FliS is a flagellar chaperone that binds flagellin before its export, and the target here is a FliS sequence from Rhodobacterales. The site is a largely helical surface, mixing hydrophobic and polar side chains, with loops along its edge.

The target sequence: MTMLSPAAEYQRQQQNPGFNPDDAHQLIKVTLEYLVRSLGMLAQKPARDSEIFKTHIARVLTATYVLQSSLDFERGGEIAANLFHLYEYSRQQTLKLMRNDDTAQIDKAHHAISEIFVAWQQIH

The starting design, a 75-residue minibinder: SKELIFILKMFFKMLLSRGENGEITEDEALKQIRKFVAFLQVEAIASGDEELYKEVTELGEYQVEEIKKFFKALQ

Predicted starting complex, target first:
Amino acid sequence: MTMLSPAAEYQRQQQNPGFNPDDAHQLIKVTLEYLVRSLGMLAQKPARDSEIFKTHIARVLTATYVLQSSLDFERGGEIAANLFHLYEYSRQQTLKLMRNDDTAQIDKAHHAISEIFVAWQQIH
Amino acid sequence: SKELIFILKMFFKMLLSRGENGEITEDEALKQIRKFVAFLQVEAIASGDEELYKEVTELGEYQVEEIKKFFKALQ
Repeated sequence: MTMLSPAAEYQRQQQNPGFNPDDAHQLIKVTLEYLVRSLGMLAQKPARDSEIFKTHIARVLTATYVLQSSLDFERGGEIAANLFHLYEYSRQQTLKLMRNDDTAQIDKAHHAISEIFVAWQQIH
Repeated sequence: SKELIFILKMFFKMLLSRGENGEITEDEALKQIRKFVAFLQVEAIASGDEELYKEVTELGEYQVEEIKKFFKALQ
């Protein structure tokens, strides 16, 4: 079985204008930054009936959906699985906040996601 | 809200790319777009952002139709 030549692979990518590796990196970067900011706001323990609480709950759930949906398990393997579980952890801590469960560890989620964001910014 | 619209547009592009590569079906792409639009609509309501709600609703409707056209062309 003959592999496609590098030129053929390059030309195939040129004919698919939608979503290149730079687009993937930017999607993840912007979404991680968004998630970090909202986890940070929730870690400040805003009043549960405030607009700030409601807004940042919604933002965390939105961002974790995008990040989990963006994972490539076929190519990412164990790294993708670990990231999925980290995003799931963040989602679960946020759901605990929504139901007034005082065991929520938003600070821990915020710290872990912040480390991922820093590492992600160092990749290009 | 510029960030949210950017994310929705990029997510849409990702779904089309996955569809072109045979990685997802039309039904999966439609489900994911509709679910993301719903997340953004809830966020707009929670923040009282009527302009975001309108923009996301209109863009989501456009993206749903574009997904249908895209997958039909793949047949």

The binder meets the site with its first two helices. Each candidate makes one or more replacements in the baseline, the best binder so far. All structures and binding effects are computed rather than measured, so they may be mistaken.

## F11V and M14V

In the binder's first helix, F11 rests on target S69, and M14 on target F19 and S70. What if both become valine?

The predicted effect is strongly negative, and the model cannot place the binder with confidence. Valine is short and a poor helix former, either of which could matter, but the two replacements cannot be judged separately.

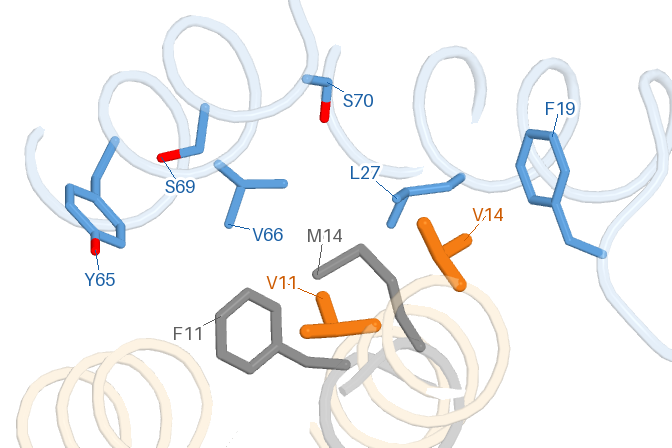
F11V and M14V near target F19, S69 and S70, with old side chains in gray, new ones in orange and target residues in blue. Here and below, any dashes link polar atoms that lie close in one sampled model; the text goes by what most predictions agree on, which may be fewer bonds.

## I7N

Binder I7, in the first helix, sits against target V30 and V66. How does asparagine fare there?

This candidate is predicted to bind far worse and has no reliable pose. Asparagine is similar in size, but its amide would probably give up water without finding hydrogen-bond partners between the valines.

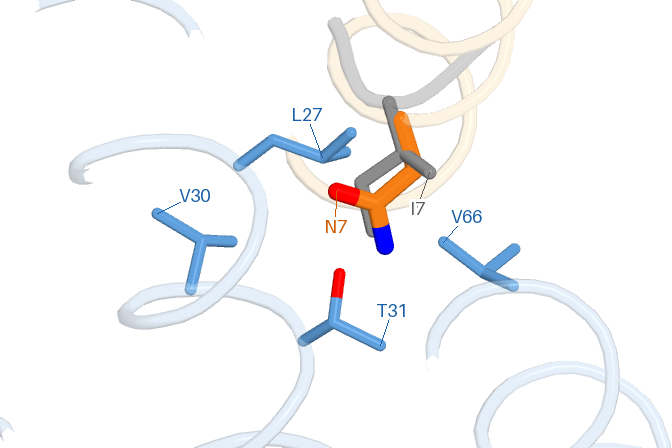
I7N among target L27, V30, T31 and V66.

## F36Y

On the binder's second helix, F36 touches target T62, Y65 and V66. What does adding a hydroxyl through F36Y do?

It brings a predicted loss, and the binding geometry becomes uncertain. There may be no room for a longer side chain, or no partner for its polar tip.

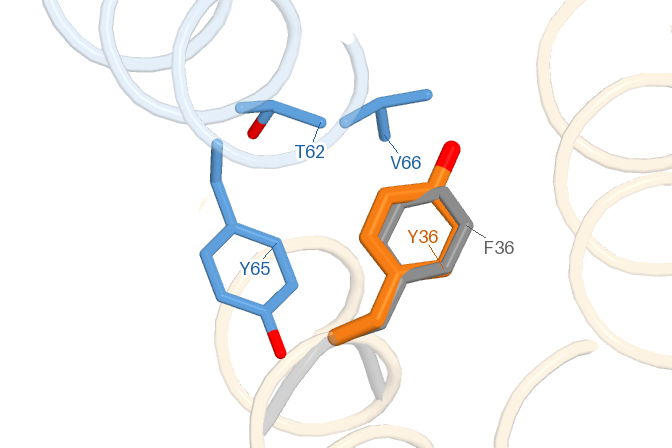
F36Y laid onto the baseline's pose, beside target T62, Y65 and V66.

## K35A

Binder K35, in the second helix, lies against target Y65. What happens when it is trimmed to alanine?

The candidate is less likely to bind, by the model. A35 still touches the tyrosine, but a methyl group presumably covers less of the ring than lysine's long hydrocarbon stem.

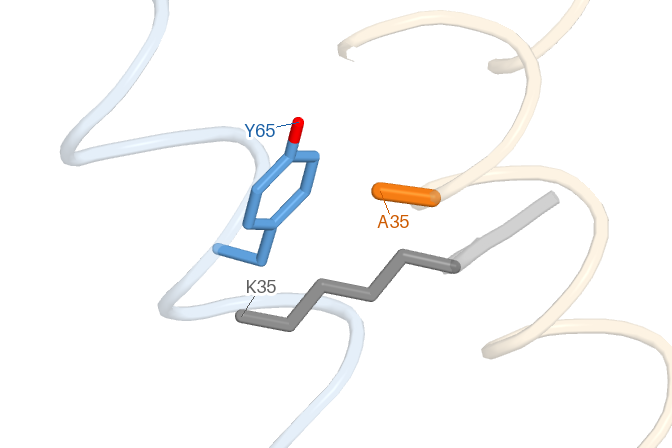
K35A next to target Y65.

## E20K

E20, in the binder's first helix, forms a hydrogen bond with target N16. Does reversing its charge with E20K matter?

Predicted binding is about the same, and the baseline keeps E20. K20 has no consistent target contact, while binder S17 now touches target F19. The lost bond may be worth little, or the new contact may offset it.

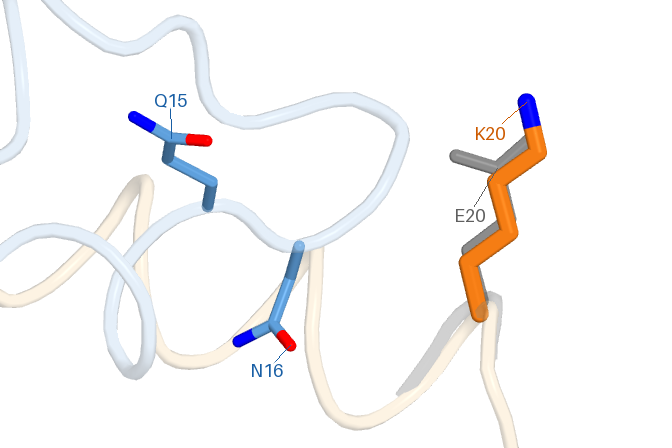
E20K near target Q15 and N16.

## K13T and R18N

In the first helix, binder K13 touches target G18 and F19, bonds to the G18 backbone and forms a salt bridge with target D23. Binder R18 leans on target S70 and hydrogen-bonds to the target backbone at S69, S70 and L71. What follows from K13T with R18N?

A large predicted loss follows, with no dependable pose. Both new side chains are neutral and probably too short to reach the old partners, though their individual costs are unknown.

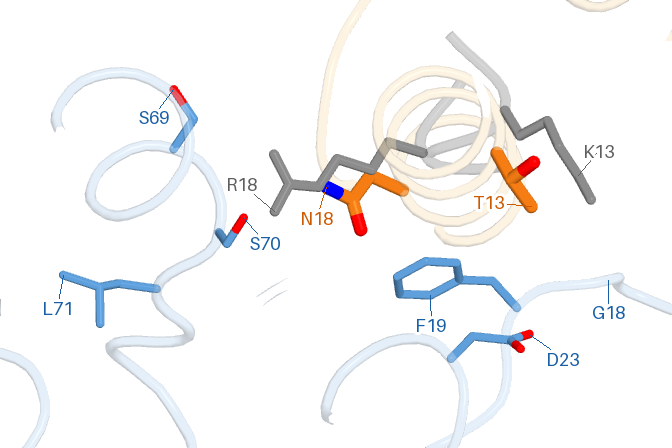
K13T and R18N with target G18, F19, D23, S69, S70 and L71.

## R18E

What if only binder R18, with its bonds to the target backbone from S69 to L71, changes to glutamate?

The candidate is much less likely to bind, by the model, and its placement is unresolved. Arginine can donate hydrogen bonds to backbone carbonyls. Glutamate cannot, and its negative charge would probably repel those oxygens.

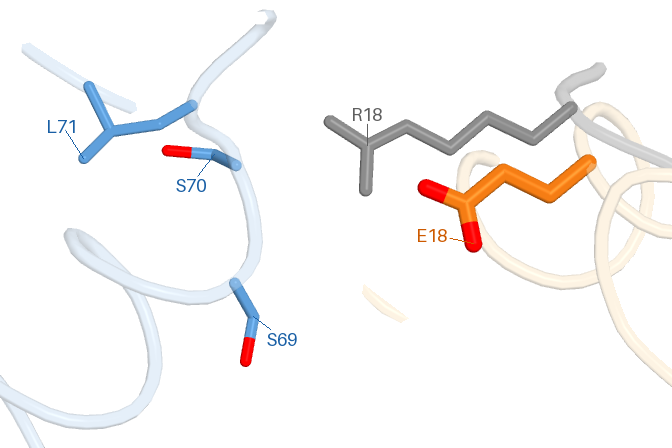
R18E beside target S69, S70 and L71.

## F39V

Binder F39 reaches from the second helix to target L61, T62 and Y65. How does valine compare?

The predicted effect is negative. V39 retains only target T62, although binder S17 picks up target F19. Valine appears too short to cover this patch.

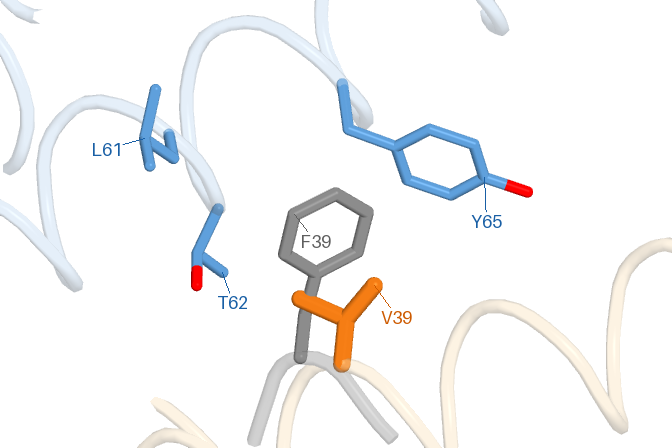
F39V with target L61, T62 and Y65.

## M14G

Binder M14 nestles against target F19 and S70. What comes of removing its side chain with M14G?

The candidate is predicted to bind worse, and no trustworthy pose emerges. Glycine offers nothing to cover the phenylalanine and may also loosen the first helix.

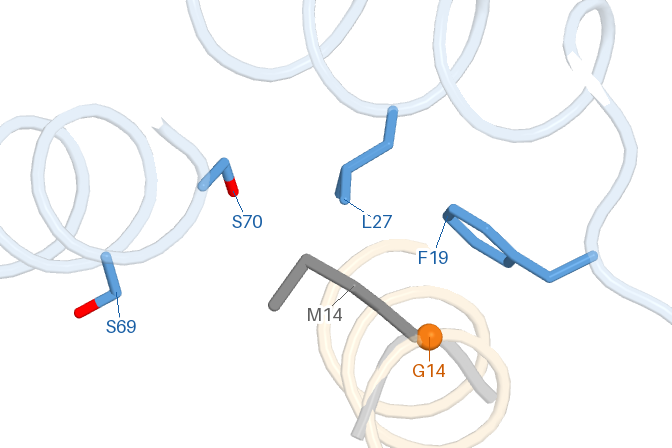
M14G near target F19, L27, S69 and S70.

## F11D and K35I

Binder F11 contacts target S69, while binder K35 contacts target Y65. How do F11D and K35I work together?

They produce a large predicted loss and leave the pose in doubt. Putting a charge where an aromatic ring meets the target is a plausible cause, but the isoleucine may contribute too.

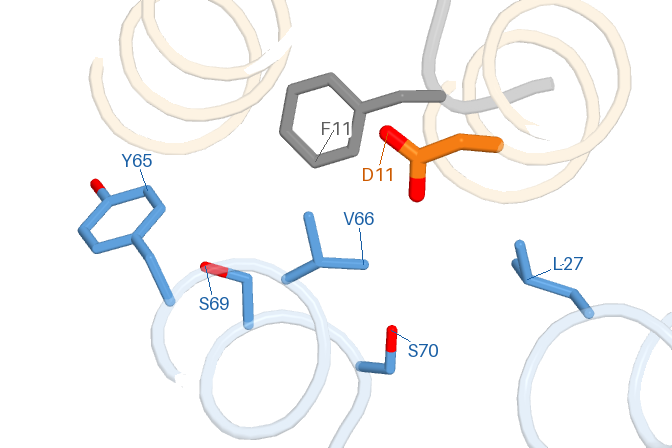
F11D with target L27, Y65, V66, S69 and S70.

## E43H

In the second helix, binder E43 hydrogen-bonds to target Y34 and T62, lies against target A58 and R59, and forms a salt bridge with that arginine. What does histidine do here?

Predicted binding is far worse, with no convincing placement. The rigid, polar ring may fit this space poorly while also giving up glutamate's charge pairing.

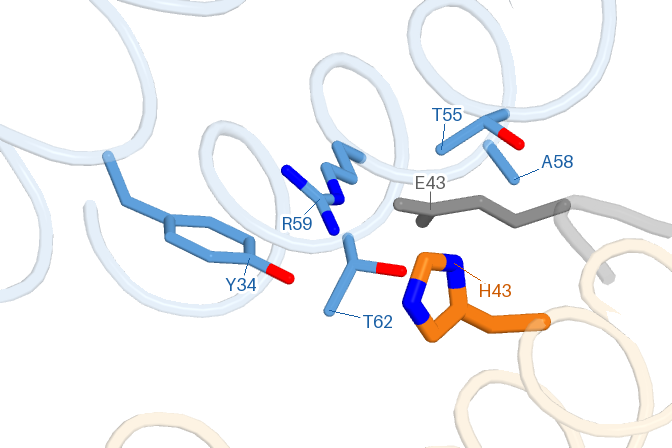
E43H among target Y34, A58, R59 and T62.

## F39L and E43V

Binder F39 covers target L61, T62 and Y65, and binder E43 has polar links to target Y34, T62 and R59. What happens with F39L and E43V together?

The result is a large predicted gain, and this candidate becomes the baseline. L39 keeps target T62 and Y65, while V43 rests on target A58 and R59 without the polar links. New contacts also appear: binder F11 with target V66, binder S17 with target F19, and binder L40 with target T62.

Compact hydrophobic side chains may let both helices settle more snugly. Leucine reaches the tyrosine that V39 misses, and V43 avoids both histidine's bulk and the cost of stripping water from glutamate. Neither replacement is tested alone, so the credit belongs to the pair.

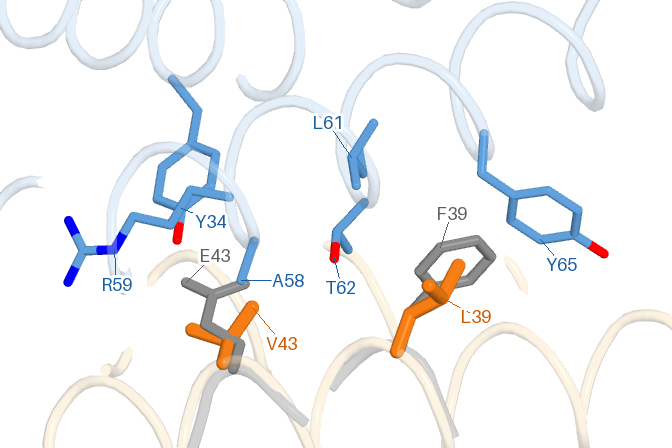
F39L and E43V with target Y34, A58, R59, L61, T62 and Y65.

## I7A

In the new baseline, binder I7 touches target V30, T31 and V66. What is the effect of alanine, smaller but still nonpolar?

The predicted effect is strongly negative, and the model finds no secure pose. Alanine probably leaves a gap. Taken with I7N, this suggests that the position needs both bulk and hydrophobicity.

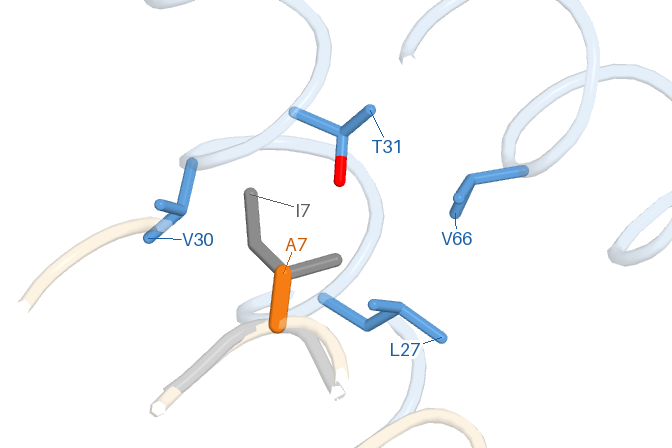
I7A laid onto the baseline's pose, among target L27, V30, T31 and V66.

## Q32S

Binder Q32, in the second helix, hydrogen-bonds through its backbone to target Y65. Does serine make a difference?

The prediction is essentially unchanged, and Q32 stays. S32 makes the same backbone bond, which likely explains why the shorter side chain is tolerated.

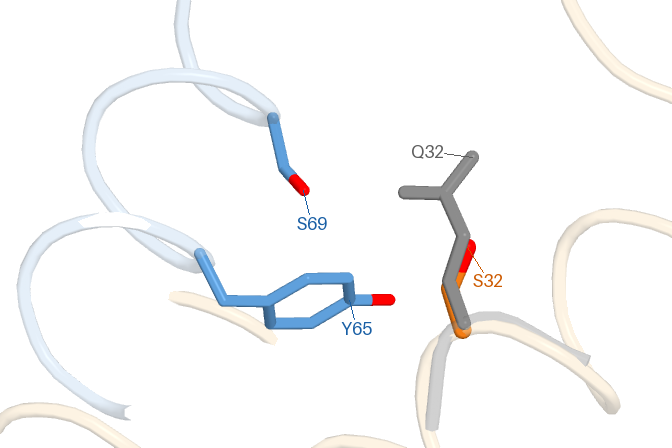
Q32S near target Y65 and S69.

## R18K and K35E

Binder R18 bonds to the target backbone from S69 to L71, and binder K35 lies on target Y65. How does R18K fare alongside K35E?

The pair is predicted to bind worse. K18 bonds only to target S69, while E35 keeps touching target Y65 and adds a hydrogen bond to it. Lysine's amine probably cannot span the backbone as arginine's broad guanidinium does, although K35E could share the blame.

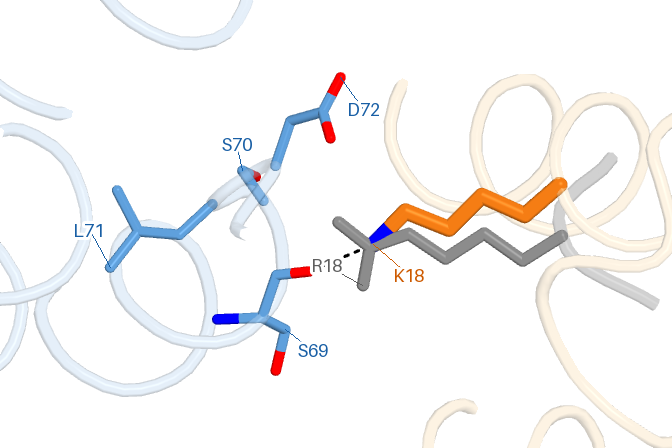
R18K beside target S69, S70, L71 and D72.

## L40Y and A46R

Along the second helix, binder L40 touches target T62, and binder A46 touches target K54 while its backbone bonds to target T55. What do the larger L40Y and A46R bring?

They bring a large predicted loss. Both positions keep their contacts, and R46 also presses on target T55, but its positive charge sits near target K54. Binder Q32 loses its bond to target Y65, and binder S47 loses contact with target T55. Repulsion, extra bulk or both may be shifting the helix.

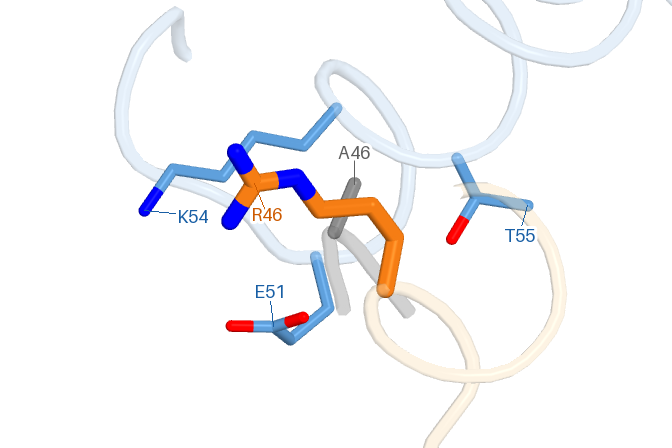
A46R near target E51, K54 and T55.

## M14D

Binder M14 still lies against target F19 and S70. What if it becomes aspartate?

By the model, this candidate is far less likely to bind, and its pose is uncertain. A short, charged side chain is probably a poor substitute for flexible, nonpolar methionine against an aromatic ring.

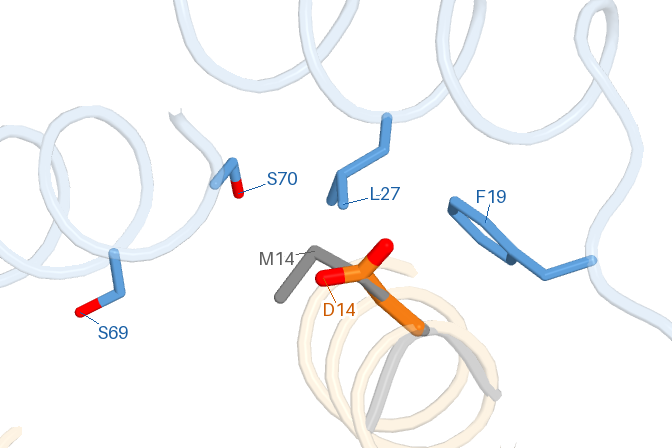
M14D laid onto the baseline's pose, near target F19, L27, S69 and S70.

## M10L

Binder M10, in the first helix, contacts target D23 and L27. How does leucine compare?

The predicted effect is positive, and M10L joins the baseline. L10 keeps those contacts and adds target Q26. Its branched shape may fill the space better, with less flexibility to lose on binding.

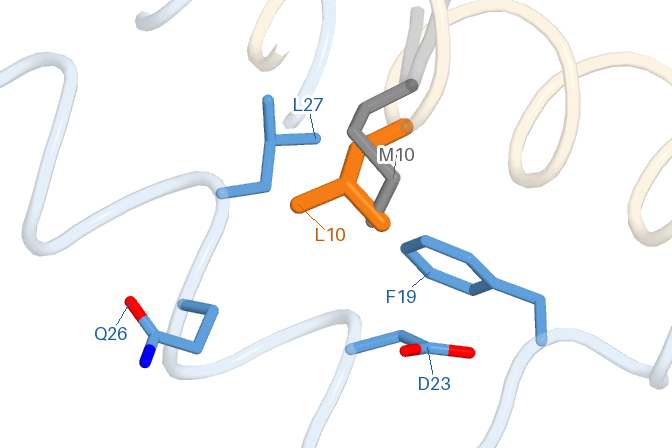
M10L with target F19, D23, Q26 and L27.

## F36L

Binder F36 sits against target T62, Y65 and V66. What happens when leucine replaces the ring?

The candidate is predicted to bind better, and F36L is kept. L36 touches target Y65 and V66 but no longer T62, so the contacts alone do not explain the gain. Given the predicted loss with the larger tyrosine, relief of crowding is one possibility.

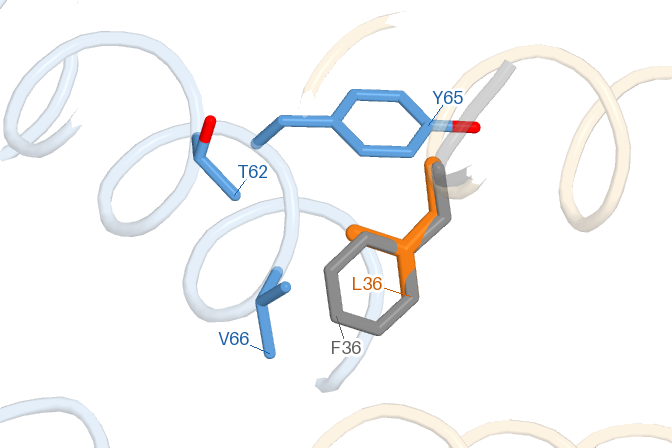
F36L beside target T62, Y65 and V66.

## What FliS wants from a binder

The best design overall carries M10L, F36L, F39L and E43V. It is predicted to bind far better than the start, and its interface is modelled with confidence.

Its sequence: SKELIFILKLFFKMLLSRGENGEITEDEALKQIRKLVALLQVVAIASGDEELYKEVTELGEYQVEEIKKFFKALQ

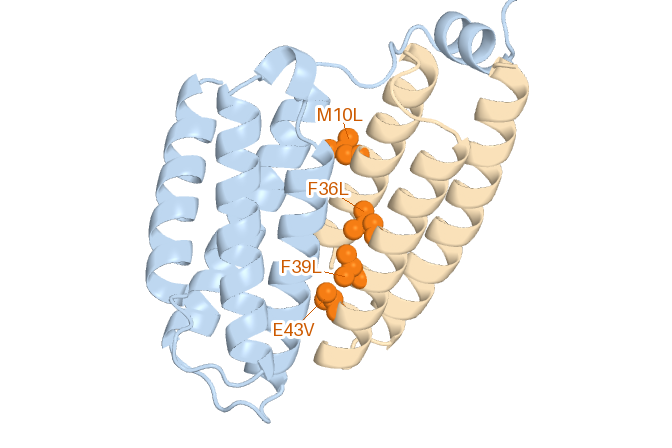
The final complex, with the target in pale blue, the binder in pale orange and the side chains changed by M10L, F36L, F39L and E43V as orange spheres.

On the binder's first helix, the predictions favor substantial hydrophobic side chains: isoleucine at 7 against target V30, T31 and V66, leucine at 10 against target Q26 and L27, and methionine at 14 against target F19. They also favor arginine at 18, donating hydrogen bonds to the target backbone from S69 to L71. Binder F11 and K13, the latter paired with target D23, look worth keeping, though they are only changed alongside other residues.

On the second helix, the predictions favor moderate nonpolar side chains: leucine at 36 against target Y65 and V66, and leucine at 39 together with valine at 43, covering target A58, R59, T62 and Y65. Lysine at 35 is preferred to alanine. Binder positions 20 and 32 each tolerate the replacement tried.

The predictions argue against tiny or polar side chains at binder positions 7 and 14, a negative charge at 18, tyrosine at 36, valine at 39 and histidine at 43. They also disfavor combining a bulky ring at 40 with a positive charge at 46, next to target K54.